# Recognizing a charged, partly nonpolar surface on an Idiomarina protein

A surface that mixes charged and nonpolar side chains makes competing demands on a binder: hydrocarbon is best covered, while a charge stripped of its water needs a new partner. The target here, a solute-binding protein family 3/N-terminal domain-containing protein from Idiomarina, presents such a surface to a 63-residue minibinder.

Target sequence: MMGTKLKVSSILFMLCASSWAFADQHDDIIWGVNVSPPFHIWQGEYEHEGFCDTLVDTFERELPALSQSTRKLPSRRITMLMRKNQHLCFPCLIKGSDYNKDFIFSDVTHAYPPHGVITTASNAQQLIKAFGEPLSFTALAQSNYRFAQPIERRYGELQPIVEDYLIPSDHFQEVSGEGAHMNLMAMIATGRIDYTLDYKMLMTYFQRTEGQTNPDFEPLVFIPIKENSDSVILGAVGCSNNQWGQHAINNMNRVIEQVKSDSDFRQSLDLWLGADRPRPEFNNRH

Starting binder sequence: MYIIKANYKQLEDFLRIYGDELMPPSSGVTTPGPGEYYLELDEEEFKDLMEKSKLKYEYYLIK

Every structure and effect on binding described here comes from computation, not experiment. Each mutant is made from the running best and compared with it.

## The long loop and the first helix

The binder's first helix leads into a long loop that lies across several target loops. P24F replaces a proline there that rests against target S36, F39 and H181. The mutation is predicted to boost binding, and this mutant becomes the running best.

F24 still touches S36 and F39, though not H181. Elsewhere, binder P34 gains contact with target F172, while binder M23 and P25 leave target F90 and E152, respectively. The gain may reflect the larger nonpolar surface, or a loop that settles differently without the proline's constraint.

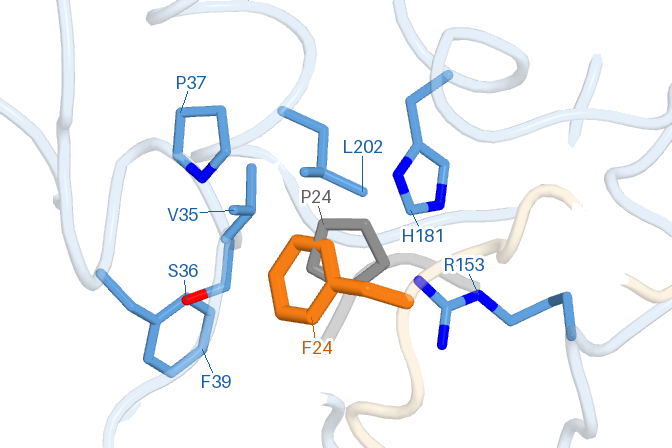
P24F beside target S36, F39 and H181, with the old side chain gray, the new one orange and target residues blue. Here and below, any dashes link polar atoms that lie close in one sampled model; the discussion ignores those that don't recur across predictions.

In the first helix, F14Y adds a hydroxyl to a ring that lies against target R76. Predicted binding is essentially unchanged, and F14 stays. The tyrosine only grazes R76, and binder Y18 loses its contact with that arginine, suggesting that this aromatic packing contributes little.

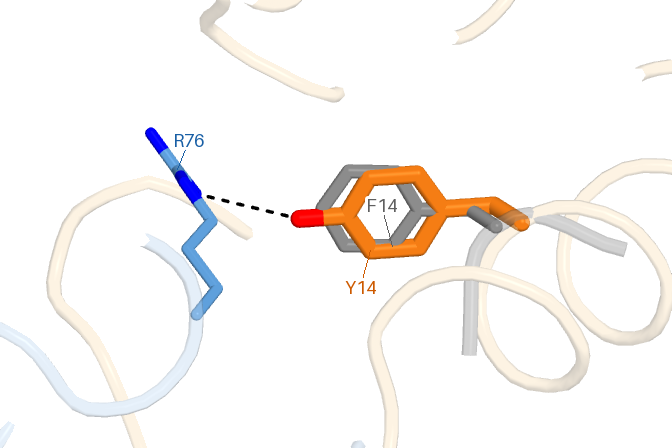
F14Y next to target R76.

P34E puts a carboxylate in place of the loop proline that now touches target F172. This mutant is predicted to bind far more weakly. It cannot be placed on the target with confidence, so no contacts are available to explain the loss.

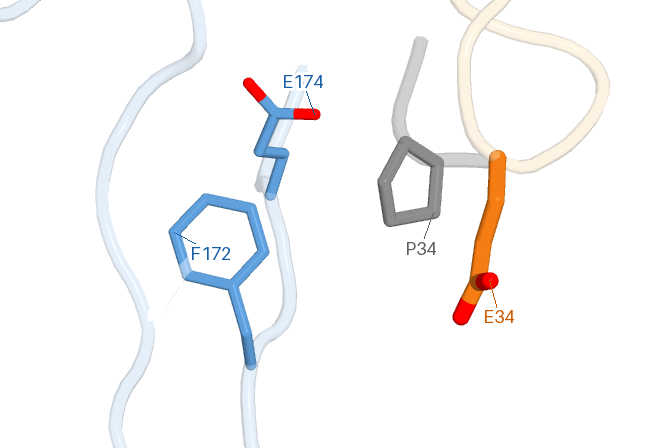
P34E, overlaid on the earlier design's pose, near target F172 and E174.

Binder L15 sits against target E152 and R154, and L15W exchanges it for a much larger indole. The change is predicted to diminish binding sharply. No reliable bound arrangement emerges, so crowding by the indole is only a conjecture.

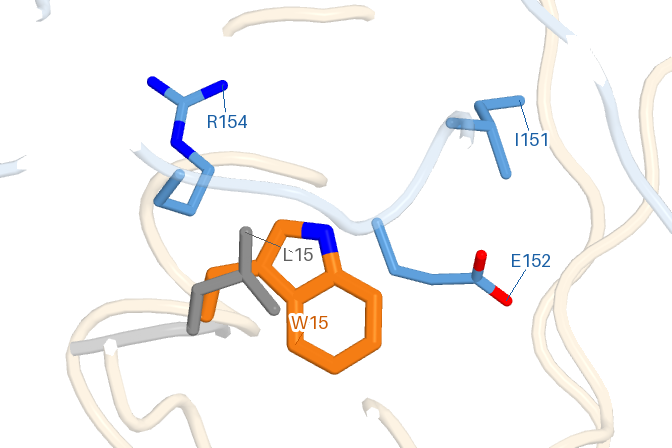
L15W with target I151, E152 and R154.

P34R returns to the proline on target F172, this time introducing a positive charge. It is predicted to diminish binding greatly. The arginine keeps the F172 contact and hydrogen-bonds to the target backbone at I167 and S169, but binder Y8 loses its hold on target E163. Since both charges fare badly, the proline's control of loop shape may be what counts.

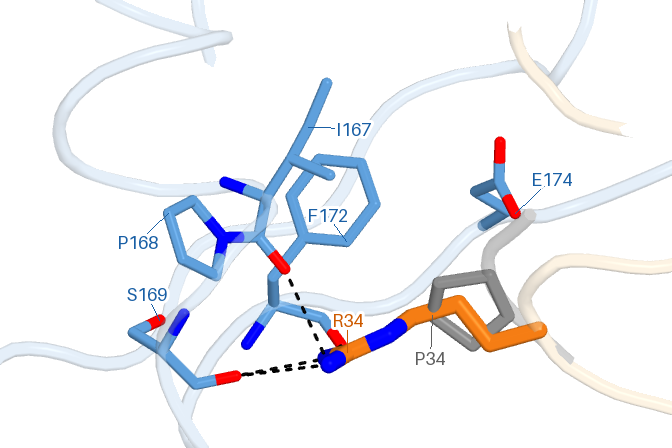
P34R near target I167, S169 and F172.

## The second helix and the approach to the loop

On the binder's second helix, D48 touches target M80 and forms a salt bridge with target K84. D48F trades its charge for an aromatic ring. The mutant is predicted to bind more tightly and becomes the running best, now P24F/D48F.

F48 lies against both M80 and K84, and binder E21 picks up a hydrogen bond to target S97. Methionine and the hydrocarbon stem of lysine both offer nonpolar surface, and covering it is plausibly worth more than an ion pair that competes with water.

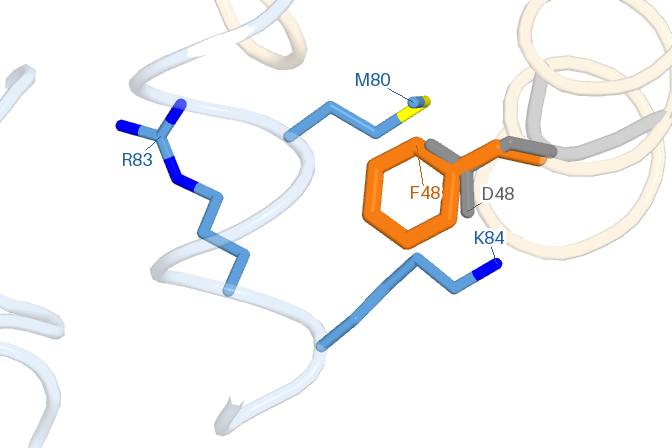
D48F beside target M80, R83 and K84.

D20L removes another carboxylate, early in the long loop, where the aspartate touches target L93. Here the binder is predicted to bind much more weakly. The leucine contacts target S75 and R76 instead, and binder L22 loses target Y199. The aspartate may help set the loop's course as it leaves the helix.

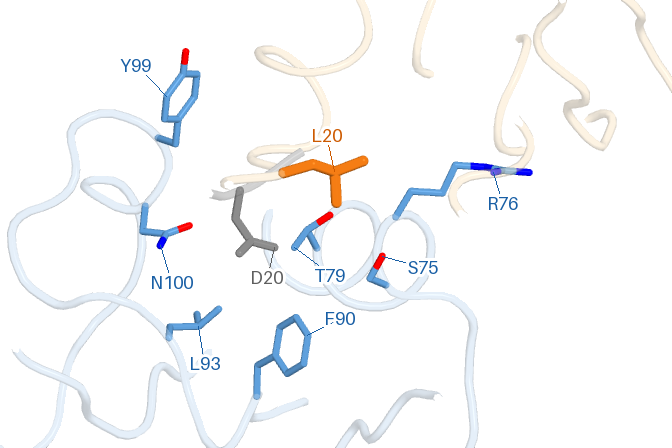
D20L among target S75, R76, L93 and Y99.

L15I moves the branch point of the leucine that meets target E152 and R154. The mutant is predicted to bind about as tightly as the running best, which keeps L15. Isoleucine holds both contacts and also reaches target Y99. Taken with the tryptophan result, this suggests that size matters more here than branching.

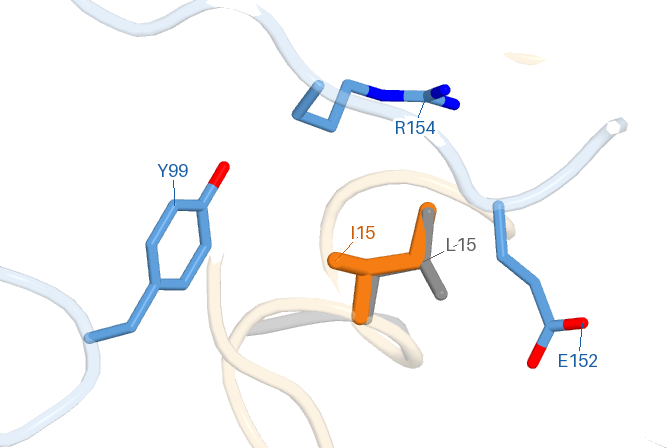
L15I with target Y99, E152 and R154.

F48N swaps the ring covering target M80 and K84 for a small amide, and is predicted to diminish binding severely. Asparagine still touches both residues, but binder E44 loses its salt bridge to K84. A likely reading is that asparagine offers neither phenylalanine's nonpolar face nor aspartate's charge.

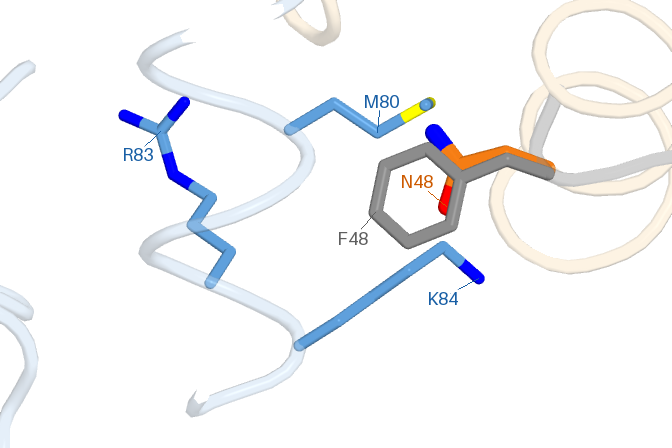
F48N facing target M80, R83 and K84.

With F48V, the same ring on target M80 and K84 gives way to a small, branched hydrocarbon. This mutant is predicted to bind more weakly, though the loss is smaller than with asparagine. Valine reaches both partners, while binder E45 loses contact with M80. Nonpolar character apparently needs enough area to pay off, and valine's lower helix propensity may add a cost.

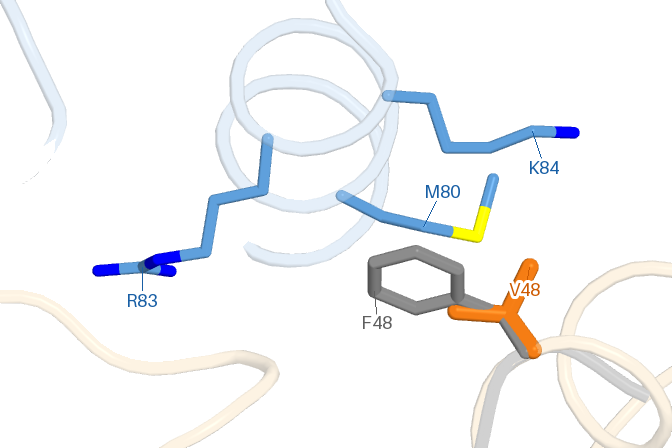
F48V alongside target M80, R83 and K84.

## The fringe of the contact surface

Binder M23 has no consistent target contact in the running best. M23F, which makes this flexible loop side chain aromatic, is predicted to diminish binding greatly. The ring merely brushes target H181, and the backbone of binder S27 gains a hydrogen bond to target R76. These contacts do not account for the loss.

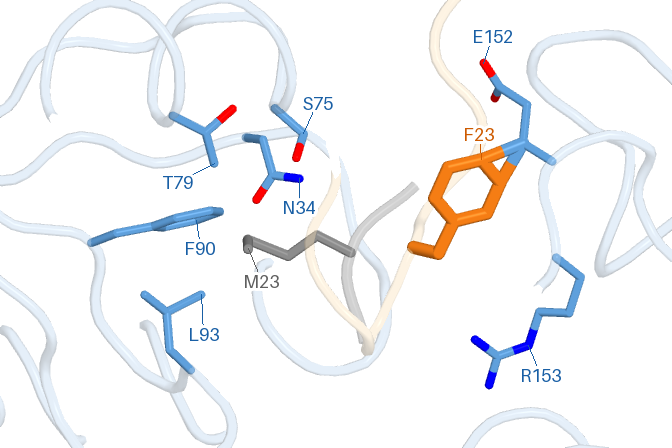
M23F with target F90, L93, E152 and R153.

R16L removes the charge from a first-helix arginine that only skims target R83 and Y99. The resulting binder is predicted to bind far more weakly. Leucine finds no lasting partner, and hydrogen bonds disappear between binder Y8 and target E163 and between binder E21 and target S97. The effect is probably indirect, perhaps through helix placement or overall charge.

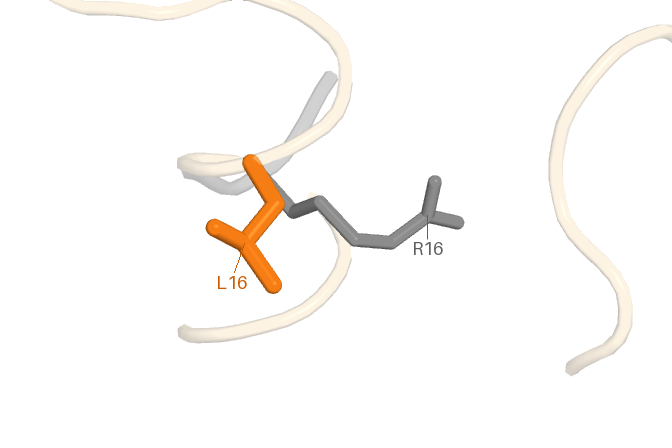
R16L, with the old binder overlaid on the new pose and no target residue near enough to draw.

## Polar contacts of the strand, helix and loop

On the binder's second strand, Y37 rests against target I151 and E174 and hydrogen-bonds to the latter. Y37H substitutes a smaller, more polar ring, a change predicted to diminish binding steeply. Histidine retains the hydrogen bond and the I151 contact, but not the packing against E174, and binder Y8 loses its hydrogen bonds to target Q159 and E163. A donor alone seems insufficient without tyrosine's reach and surface.

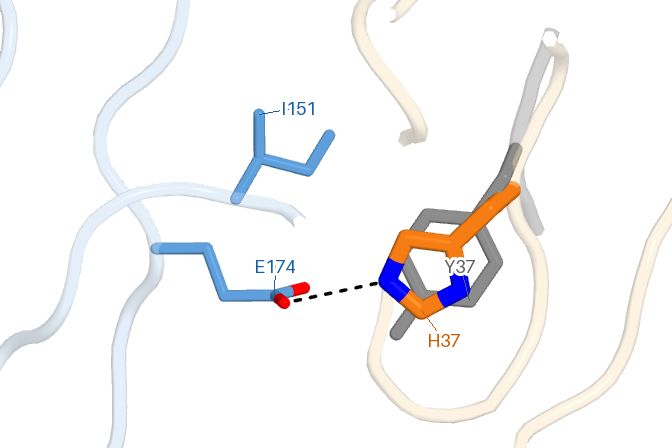
Y37H beside target I151 and E174.

Binder E12 lies along target R154 and forms a salt bridge with it, close to the like charge of target E163. Shortening it through E12D leaves predicted binding about the same, so E12 remains. Aspartate gives up the packing but preserves the salt bridge, and binder Y8 now touches R154. Either length of acid appears adequate.

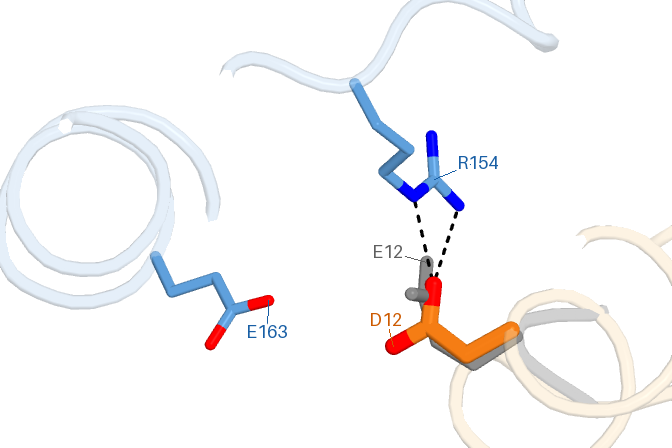
E12D with target R154 and E163.

E21L alters a loop glutamate that touches target I94 and Y99 and hydrogen-bonds to target S97 and, through its backbone, R153. No appreciable change in binding is predicted, and the running best keeps E21. Leucine retains only the I94 contact. The polar bonds may barely repay the cost of shedding water, or nonpolar packing may compensate for them.

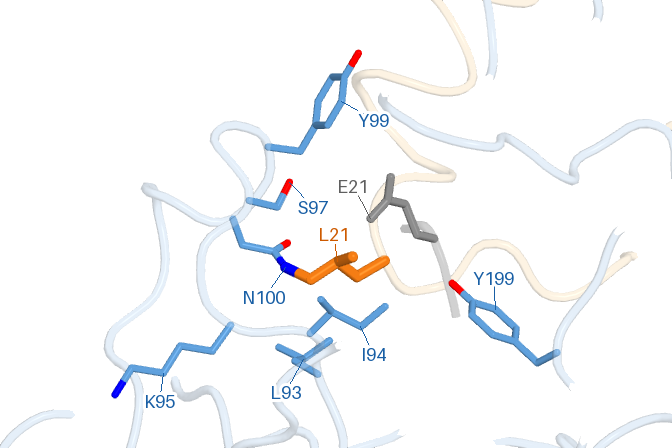
E21L near target I94, S97 and Y99.

Farther along the loop, T31 touches target I151, and T31K replaces it with a long, positively charged side chain. The mutant is predicted to bind much more weakly. Lysine keeps I151 and forms salt bridges with target E152 and E174, yet binder Y8 loses its hydrogen bond to target Q159 and its packing against E163 and I167. The new ion pairs may come at the expense of the neighboring fit.

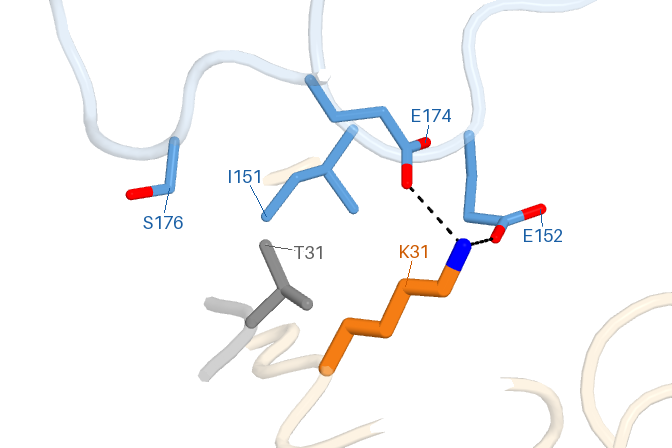
T31K among target I151, E152, E174 and S176.

Y37F removes just the hydroxyl from the tyrosine that sits on target I151 and hydrogen-bonds to target E174. It is predicted to diminish binding, though less than Y37H. The ring still packs against both residues, but its hydrogen bond is gone, and binder Y8 leaves target Q159 and E163 to bond with E174. Together, the mutants at this position suggest that both ring and hydroxyl contribute.

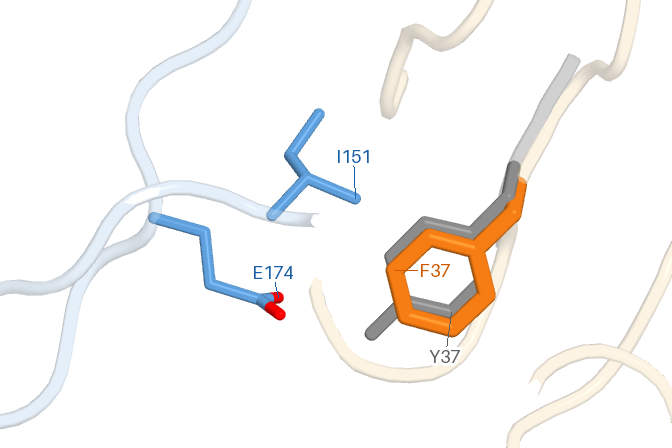
Y37F next to target I151 and E174.

## The interface as a whole

The best design overall is P24F/D48F. It is predicted to bind far more tightly than the starting binder, and its interface is modelled with confidence.

Final binder sequence: MYIIKANYKQLEDFLRIYGDELMFPSSGVTTPGPGEYYLELDEEEFKFLMEKSKLKYEYYLIK

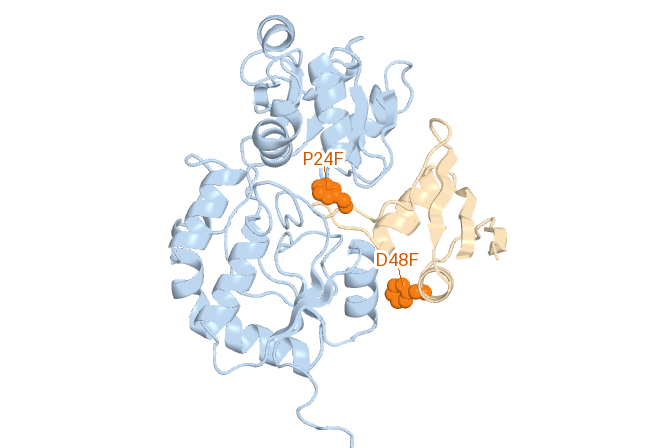
The final complex, with the target pale blue, the binder pale orange and the side chains introduced by P24F/D48F as orange spheres.

The predictions favor broad nonpolar side chains at binder positions 24 and 48. In the final model, F24 meets target S36, H181 and L202, while F48 covers target M80 and K84. They also favor tyrosine at 37, for target I151 and E174, and a medium-sized aliphatic residue at 15, for target E152 and R154.

Acidic binder residues complement the target's positive charges. Either acid at 12 pairs with target R154, and binder D42, E44 and E45, none of them mutated, form a network with target R76, R77 and K84. Binder Y8 is also untested, but its contacts around target Q159 and E163 erode in several mutants predicted to bind more weakly, so they appear worth preserving. Binder position 14 tolerates tyrosine and 21 tolerates leucine.

On the binder, the predictions argue against tryptophan at 15, small side chains at 48, lysine at 31 and either charge in place of P34. They also favor leaving R16, D20 and M23 as they are, although these make little or no direct contact with the target.